# Designing a minibinder for the RNA polymerase subunit rpabc3

The binder covers a surface made mostly of beta strands, where aromatic and aliphatic side chains lie beside a glycine-containing loop and several charged residues. This surface belongs to rpabc3 of Dictyostelium discoideum, a subunit shared by RNA polymerases I, II and III. Every structure and outcome here is computed, and none is measured.

Target sequence: MTSILFEDTFEVKEIDPDGKKFDRVSRFVCYSENYEMDLQIDIATHIYPLGHERFKMVLASSLNLDGSSDNSGSYDTNKPSLADKYDYVMYGKIFKYQKENSSSKVSVFASFGGLLVLLQGDPRYLPGIELDARIYLLIKKA

Starting binder, 65 residues: QLPSLLAKQKVDDYILDEALKGNEIDKEKALEIAKKYMGPNESIEAYKEIIEFMIKNIKEVLAEL

The two are predicted to dock like this:
Amino acid sequence: MTSILFEDTFEVKEIDPDGKKFDRVSRFVCYSENYEMDLQIDIATHIYPLGHERFKMVLASSLNLDGSSDNSGSYDTNKPSLADKYDYVMYGKIFKYQKENSSSKVSVFASFGGLLVLLQGDPRYLPGIELDARIYLLIKKA
Amino acid sequence: QLPSLLAKQKVDDYILDEALKGNEIDKEKALEIAKKYMGPNESIEAYKEIIEFMIKNIKEVLAEL
């Protein structure tokens, strides 16, 4: 029905496990509640502070709530966007899709304006996630 | 909001593509790309910092692959 490709709630397990390398960015190691995903995600913490807490993450192909293009032909200054429902939004590209050696899991690498994301898990829960896809990543506190 | 994300994505595309090819990344060219797409309220100095961050972070992660 929607442009949402993946969603789950993640719990932060570690913050900057290899040390803080940038003043305005932290790397979060997270595990998902429903789909057993491992996530490493760079977040611009000067814009969106985050600690050891839970957050909901969505990967989407479009911000339009009805799945239409940005210009649906309707003039409406109040047209809702998926981004209106979230606290933090990134836009980027999937640049690597890799099969794990000894399991059925895949590793998905994406870059969002230089903020890097690694999502690992069962590809059956990642339909529509493919190399070179442009996607939005949206976060809100859970 | 979306225009700012688009400009950053254009710069990121250049840097990421060059890093994946194993090429040296030309900071001046990255800045020229930022200037082309940045909005009138965005700062050139801020993009210099963003570009430095992008280059360091992308190269570090790719070295681990």
């Amino acid at each position: 029905m929607t442009s949402i490709l993946f969603e789950d709630t993640f719990e932060v397990k570690e913050i900057d496990p290899d040390g803080k390398k940038f003043d305005r960015v932290s790397r979060f190691v997270c595990y998902s509640e429903n789909y057993e995903m491992d996530l490493q995600i760079d977040i611009a913490t000067h814009i969106y502070p985050l600690g050891h807490e839970r957050f909901k993450m969505v990967l989407a192909s479009s911000l339009n709530l009805d799945g239409s293009s940005d210009n649906s032909g309707s003039y409406d200054t109040n047209k809702p966007s998926l981004a209106d429902k979230y606290d933090y939004v990134m836009y980027g590209k999937i640049f690597k899709y890799q099969k794990e050696n000894s399991s059925s899991k895949v590793s998905v690498f994406a870059s969002f304006g230089g903020l890097l994301v690694l999502l690992q898990g069962d590809p059956r829960y990642l339909p529509g996630i493919e190399l070179d896809a442009r996607i939005y990543l949206l976060i809100k506190k859970a | 909001q979306l225009p700012s994300l688009l400009a950053k994505q254009k710069v990121d595309d250049y840097i990421l593509d060059e890093a994946l090819k194993g090429n040296e990344i030309d900071k001046e060219k990255a800045l020229e790309i930022a200037k082309k797409y940045m909005g009138p309220n965005e700062s050139i100095e801020a993009y210099k910092e963003i570009i430095e961050f992008m280059i360091k972070n992308i190269k570090e992660v790719l070295a681990e692959l």

Initially, the binder's first helix lies against target Y91, F95, S111 and R134, while its third helix covers target F22 and the stretch from G113 to L116. Each trial makes three swaps in the parent, the best binder so far, so no outcome isolates a single swap.

1. Problem: What do D12E, A19L and L65Q do to the starting design? Solution: They are predicted to boost binding, and the variant becomes the parent. In the first helix, D12 hydrogen-bonds to target S111 and the backbone of G113 and G114. E12 keeps these bonds and, being one methylene longer, also forms a salt bridge with target R134, a plausible source of the gain. Binder Q9 now meets that arginine too. Position 19 has no steady contact before or after, and the terminal Q65 keeps target F109 but loses its packing against K96.

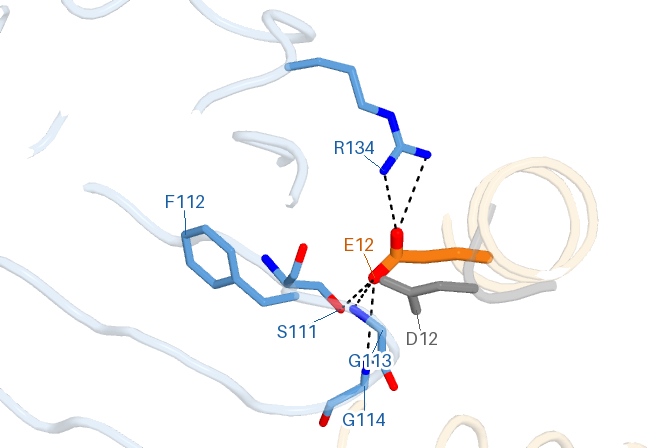
D12E beside target S111, G113, G114 and R134, with the old side chain gray, the new one orange and target residues blue. Throughout, dashed lines are the polar contacts of just the one model drawn; the description keeps to bonds found in a majority of the models.

2. Problem: How do L6K, L20R and E64N fare? Solution: Predicted binding diminishes, so the parent stays. In the first helix, R20 rests against target F95 as leucine does, adding a hydrogen bond to its backbone and a salt bridge with target D132. It also brings positive charge near target K93, which may offset those gains. Position 6 has no steady contact, and N64 removes a like-charge pairing with target D18. The contacts do not clearly explain the decline.

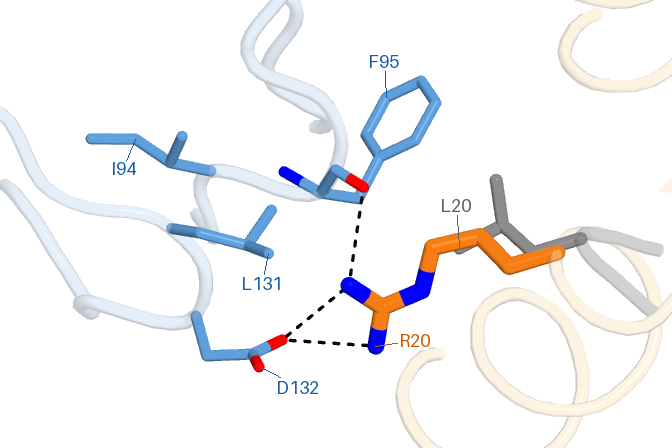
L20R with target I94, F95, L131 and D132.

3. Problem: What follows from K8H, M54L and V61I? Solution: The set is predicted to diminish binding sharply and is dropped. H8 adds a hydrogen bond to the backbone of target G113, but in the third helix L54 only grazes that glycine, where methionine packs against it. I61 meets target F109 and L116 just as valine does. Binder Q9 loses target Y91 and R134, so the altered shapes may shift how both helices sit.

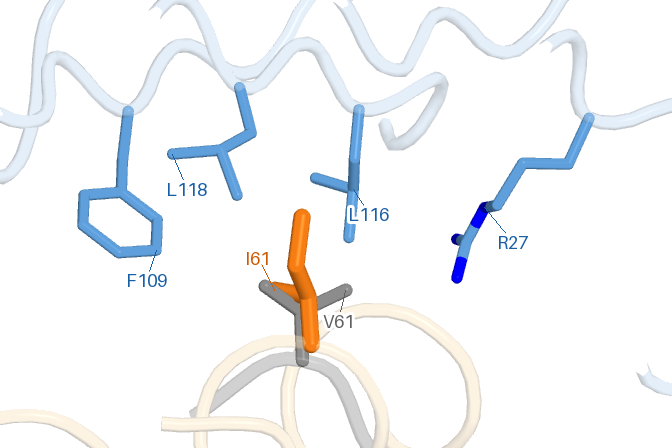
V61I with target R27, F109, L116 and L118.

4. Problem: What is the effect of L6K, E12L and A63E? Solution: Modelled binding diminishes greatly, and the parent is kept. The variant cannot be placed reliably on the target. Positions 6 and 63 have no steady contacts in the parent, which points to E12L: leucine can make neither glutamate's hydrogen bonds nor its salt bridge with target R134.

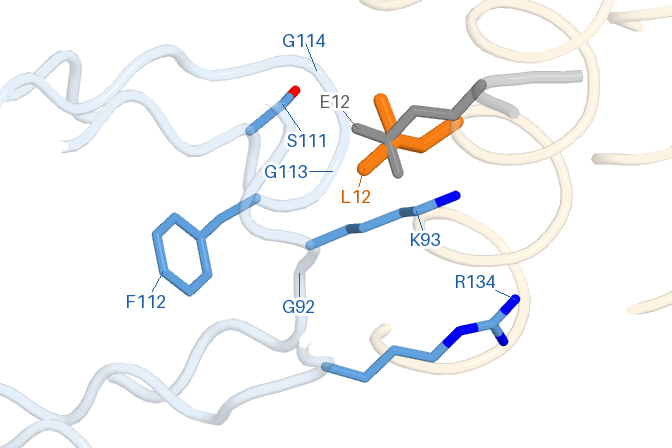
E12L with target S111, G113, G114 and R134.

5. Problem: How does the binder respond to K8I, L16I and L20R? Solution: These swaps are predicted to boost binding slightly and are carried forward. I8 touches target G113 more lightly than lysine does. I16 keeps target F95 and trades S111 for K93. R20 again adds bonds to target D132 and the F95 backbone, this time without the close approach to K93. Binder I58 and V61 also settle against target F95. Fuller burial of that ring may outweigh the hydrogen bonds lost by binder E12 and N57.

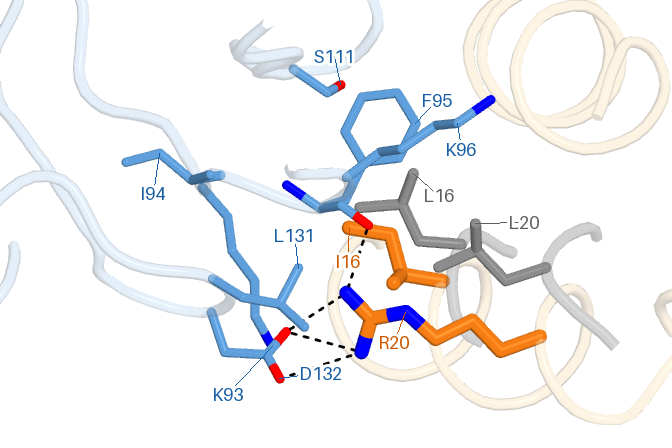
L16I and L20R with target K93, F95, S111 and D132.

6. Problem: What comes of P3E, M38K and I50A? Solution: Predicted binding is essentially unchanged, and the parent stays. Unlike proline, E3 lies against target Y88 and M90 and forms a backbone hydrogen bond with target V89. Loop position 38 has no steady contact, and A50 gives up a glancing touch on target G113. The added contacts near the binder's N terminus bring no net benefit, perhaps because that end is flexible.

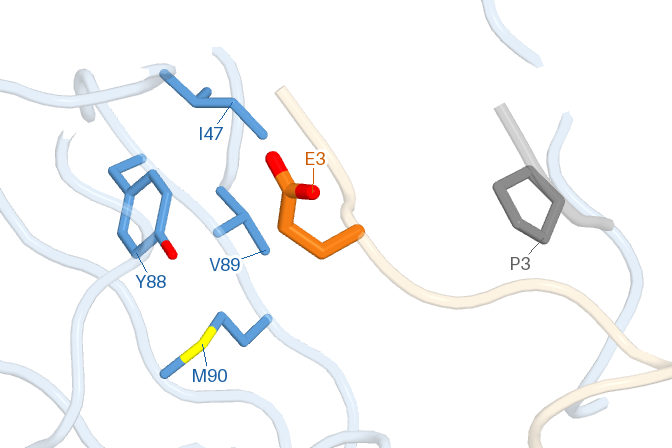
P3E with target Y88, V89 and M90, the old binder laid onto the new pose.

7. Problem: What happens with L5M, D13E and V61M? Solution: They are predicted to diminish binding severely, leaving no dependable bound arrangement, and are discarded. In the parent, L5 touches target Y91, D13 pairs with target K93 and R134, and V61 nestles among target F95, F109 and L116. Each swap preserves chemical character but adds length, which may spoil a close fit.

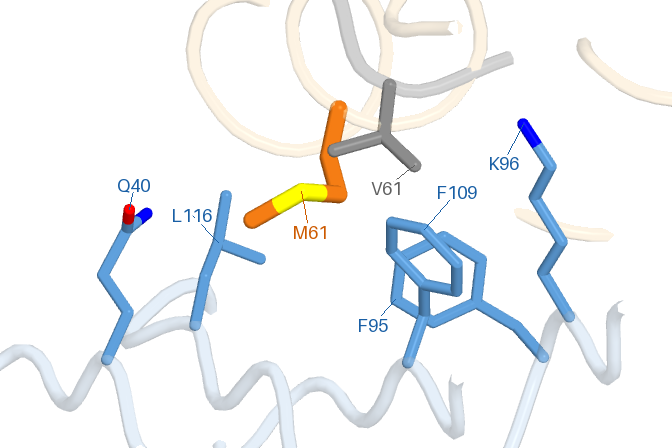
V61M with target F95, K96, F109 and L116.

8. Problem: Where do I8A, Q9N and R20Q lead? Solution: Computed binding holds about level, so the parent remains. A8 loses a faint contact with target G113, while N9 reproduces glutamine's contacts with target Y91 and R134. Q20 stops packing against target F95 but keeps the bond to its backbone, and it holds target D132 by a hydrogen bond. A positive charge at position 20 therefore seems optional.

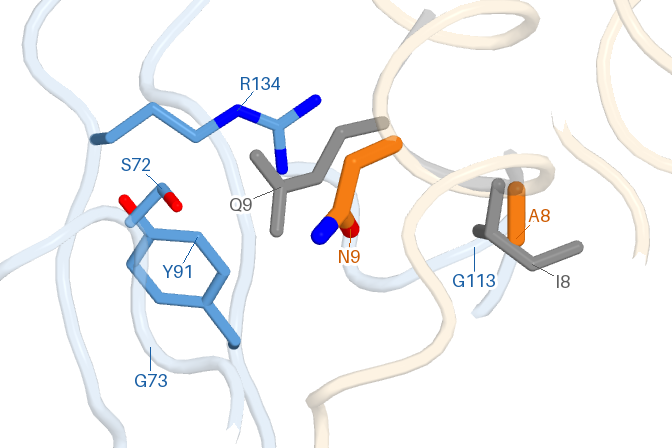
Q9N and I8A with target Y91, G113 and R134.

9. Problem: How do L5E, A46P and A63S compare with the parent? Solution: A slight boost in binding is predicted, making this the new parent. E5 gives up leucine's contact with target Y91, and positions 46 and 63 in the third helix have no steady target contact in either form. The interface offers no explanation for the gain.

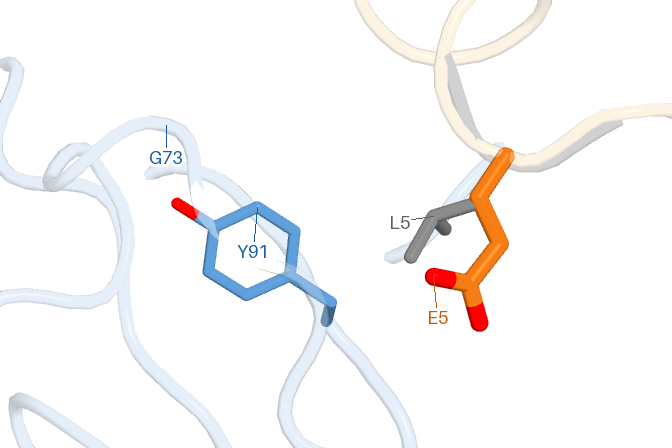
L5E with target G73 and Y91.

10. Problem: What results from R20I, I50H and V61M? Solution: The trio is predicted to diminish binding and is set aside. I20 merely brushes target F95, losing arginine's bonds to that backbone and to target D132. M61 retains target F109 and L116 but loses F95 and K96, and binder I58 also leaves target F95. A new hydrogen bond from H50 to the backbone of target G113 apparently does not make up for uncovering the ring.

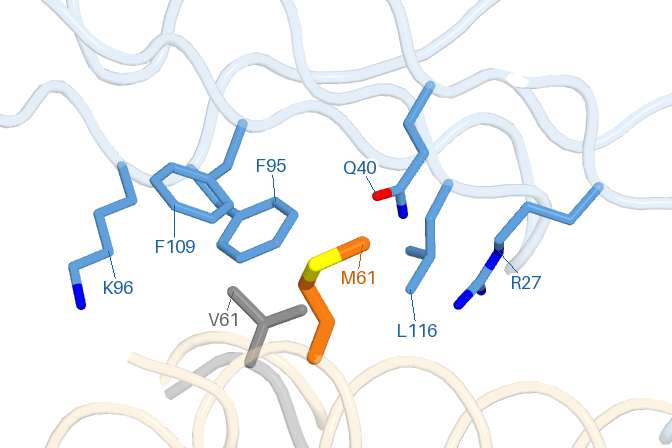
V61M with target Q40, F95, F109 and L116.

11. Problem: What do I8K, E12L and R20L bring? Solution: Expected binding diminishes steeply, with no trustworthy placement on the target, and the parent stands. K8 and L20 both occur in earlier parents, although the return to leucine forfeits arginine's polar bonds. E12L is again the likeliest cause, since it puts a hydrocarbon against target S111, R134 and the G113 backbone.

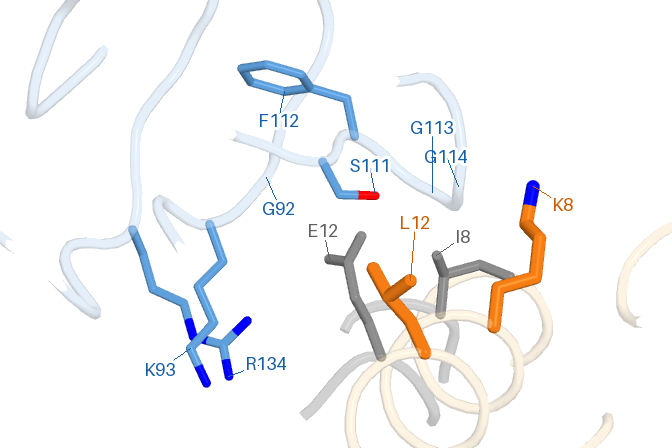
E12L and I8K with target S111, G113 and R134.

12. Problem: How do F53E, V61Q and Q65W play out? Solution: They are predicted to diminish binding greatly and are not kept. In the third helix, F53 spans target F22, V25, G114 and L115, whereas the charged E53 retains only F22. Q61 loses target F109 and puts an amide into an oily patch. W65 reaches target F109 and L118, and its backbone bonds to target K96 and Q98, but the hydrophobic losses probably dominate.

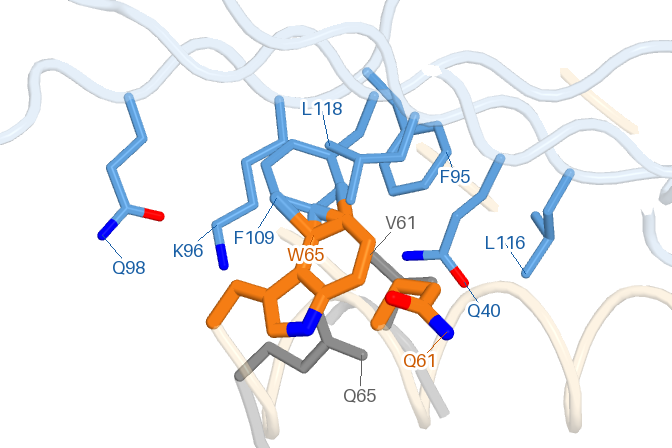
V61Q and Q65W with target F95, F109, L116 and L118.

13. Problem: What changes with I8N, L62M and Q65Y? Solution: Predicted binding diminishes by a wide margin, so the parent is retained. N8 loses a light touch on target G113. M62 keeps target F95 but lets go of K96, while Y65 packs against target K96 and Q98, where glutamine only skims the lysine. These modest changes do not account for so large a drop.

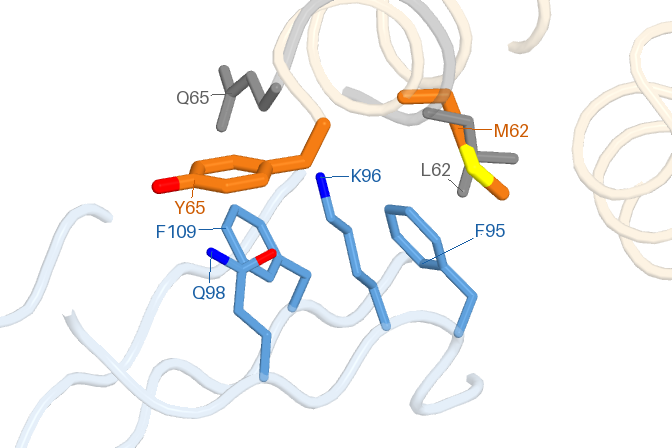
L62M and Q65Y with target F95, K96 and Q98.

14. Problem: What is the outcome of D13Y, M54Y and V61R? Solution: These swaps are predicted to diminish binding heavily, yielding no reliable complex, and the parent stays. Y13 removes the charge that pairs with target K93 and R134. Y54 puts a rigid ring where methionine lies against target G113 and G114, and R61 brings a long, charged chain to valine's hydrophobic site. Any of them could be responsible.

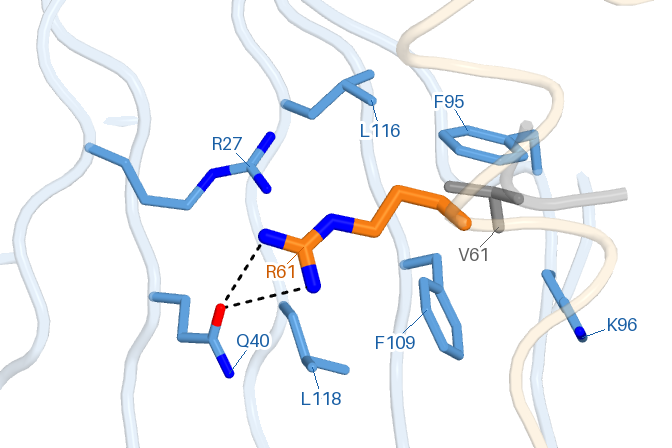
V61R with target F95, F109 and L116.

The best design comes from trial 9 and is predicted to bind far better than the start, with a confidently modelled interface. It carries D12E, A19L and L65Q from trial 1, K8I, L16I and L20R from trial 5, and L5E, A46P and A63S.

Final sequence: QLPSELAIQKVEDYIIDELRKGNEIDKEKALEIAKKYMGPNESIEPYKEIIEFMIKNIKEVLSEQ

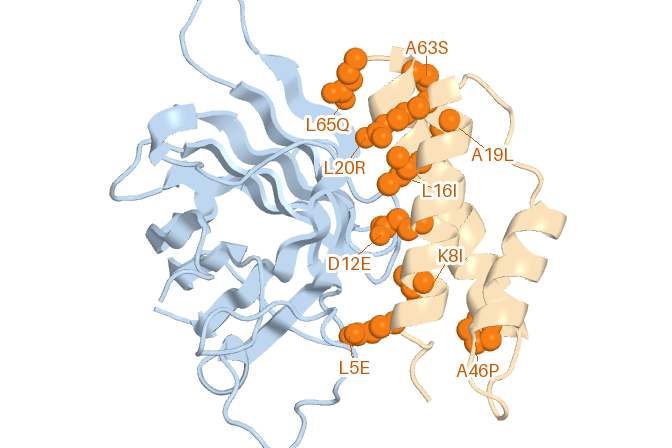
The final complex, with the target pale blue, the binder pale orange and side chains that differ from the start as orange spheres.

On the binder's first helix, the predictions favor two acids: glutamate at 12 for target S111, R134 and the G113 backbone, and aspartate at 13 for target K93 and R134. They also favor an aliphatic residue at 16 against target F95. An amide suits position 9, and either arginine or glutamine at 20 can bond to target D132 and the F95 backbone.

On the third helix, they favor hydrophobic side chains: F53 against target F22 and V25, M54 over the target's glycine pair, I58 and L62 around target F95, and a compact valine at 61. Every variant with something larger at 61 fares worse, though always alongside other swaps. The predictions likewise argue against leucine at 12, a bigger residue at 13 and an acid at 53, and they show no net reward for extra contacts at the binder's ends.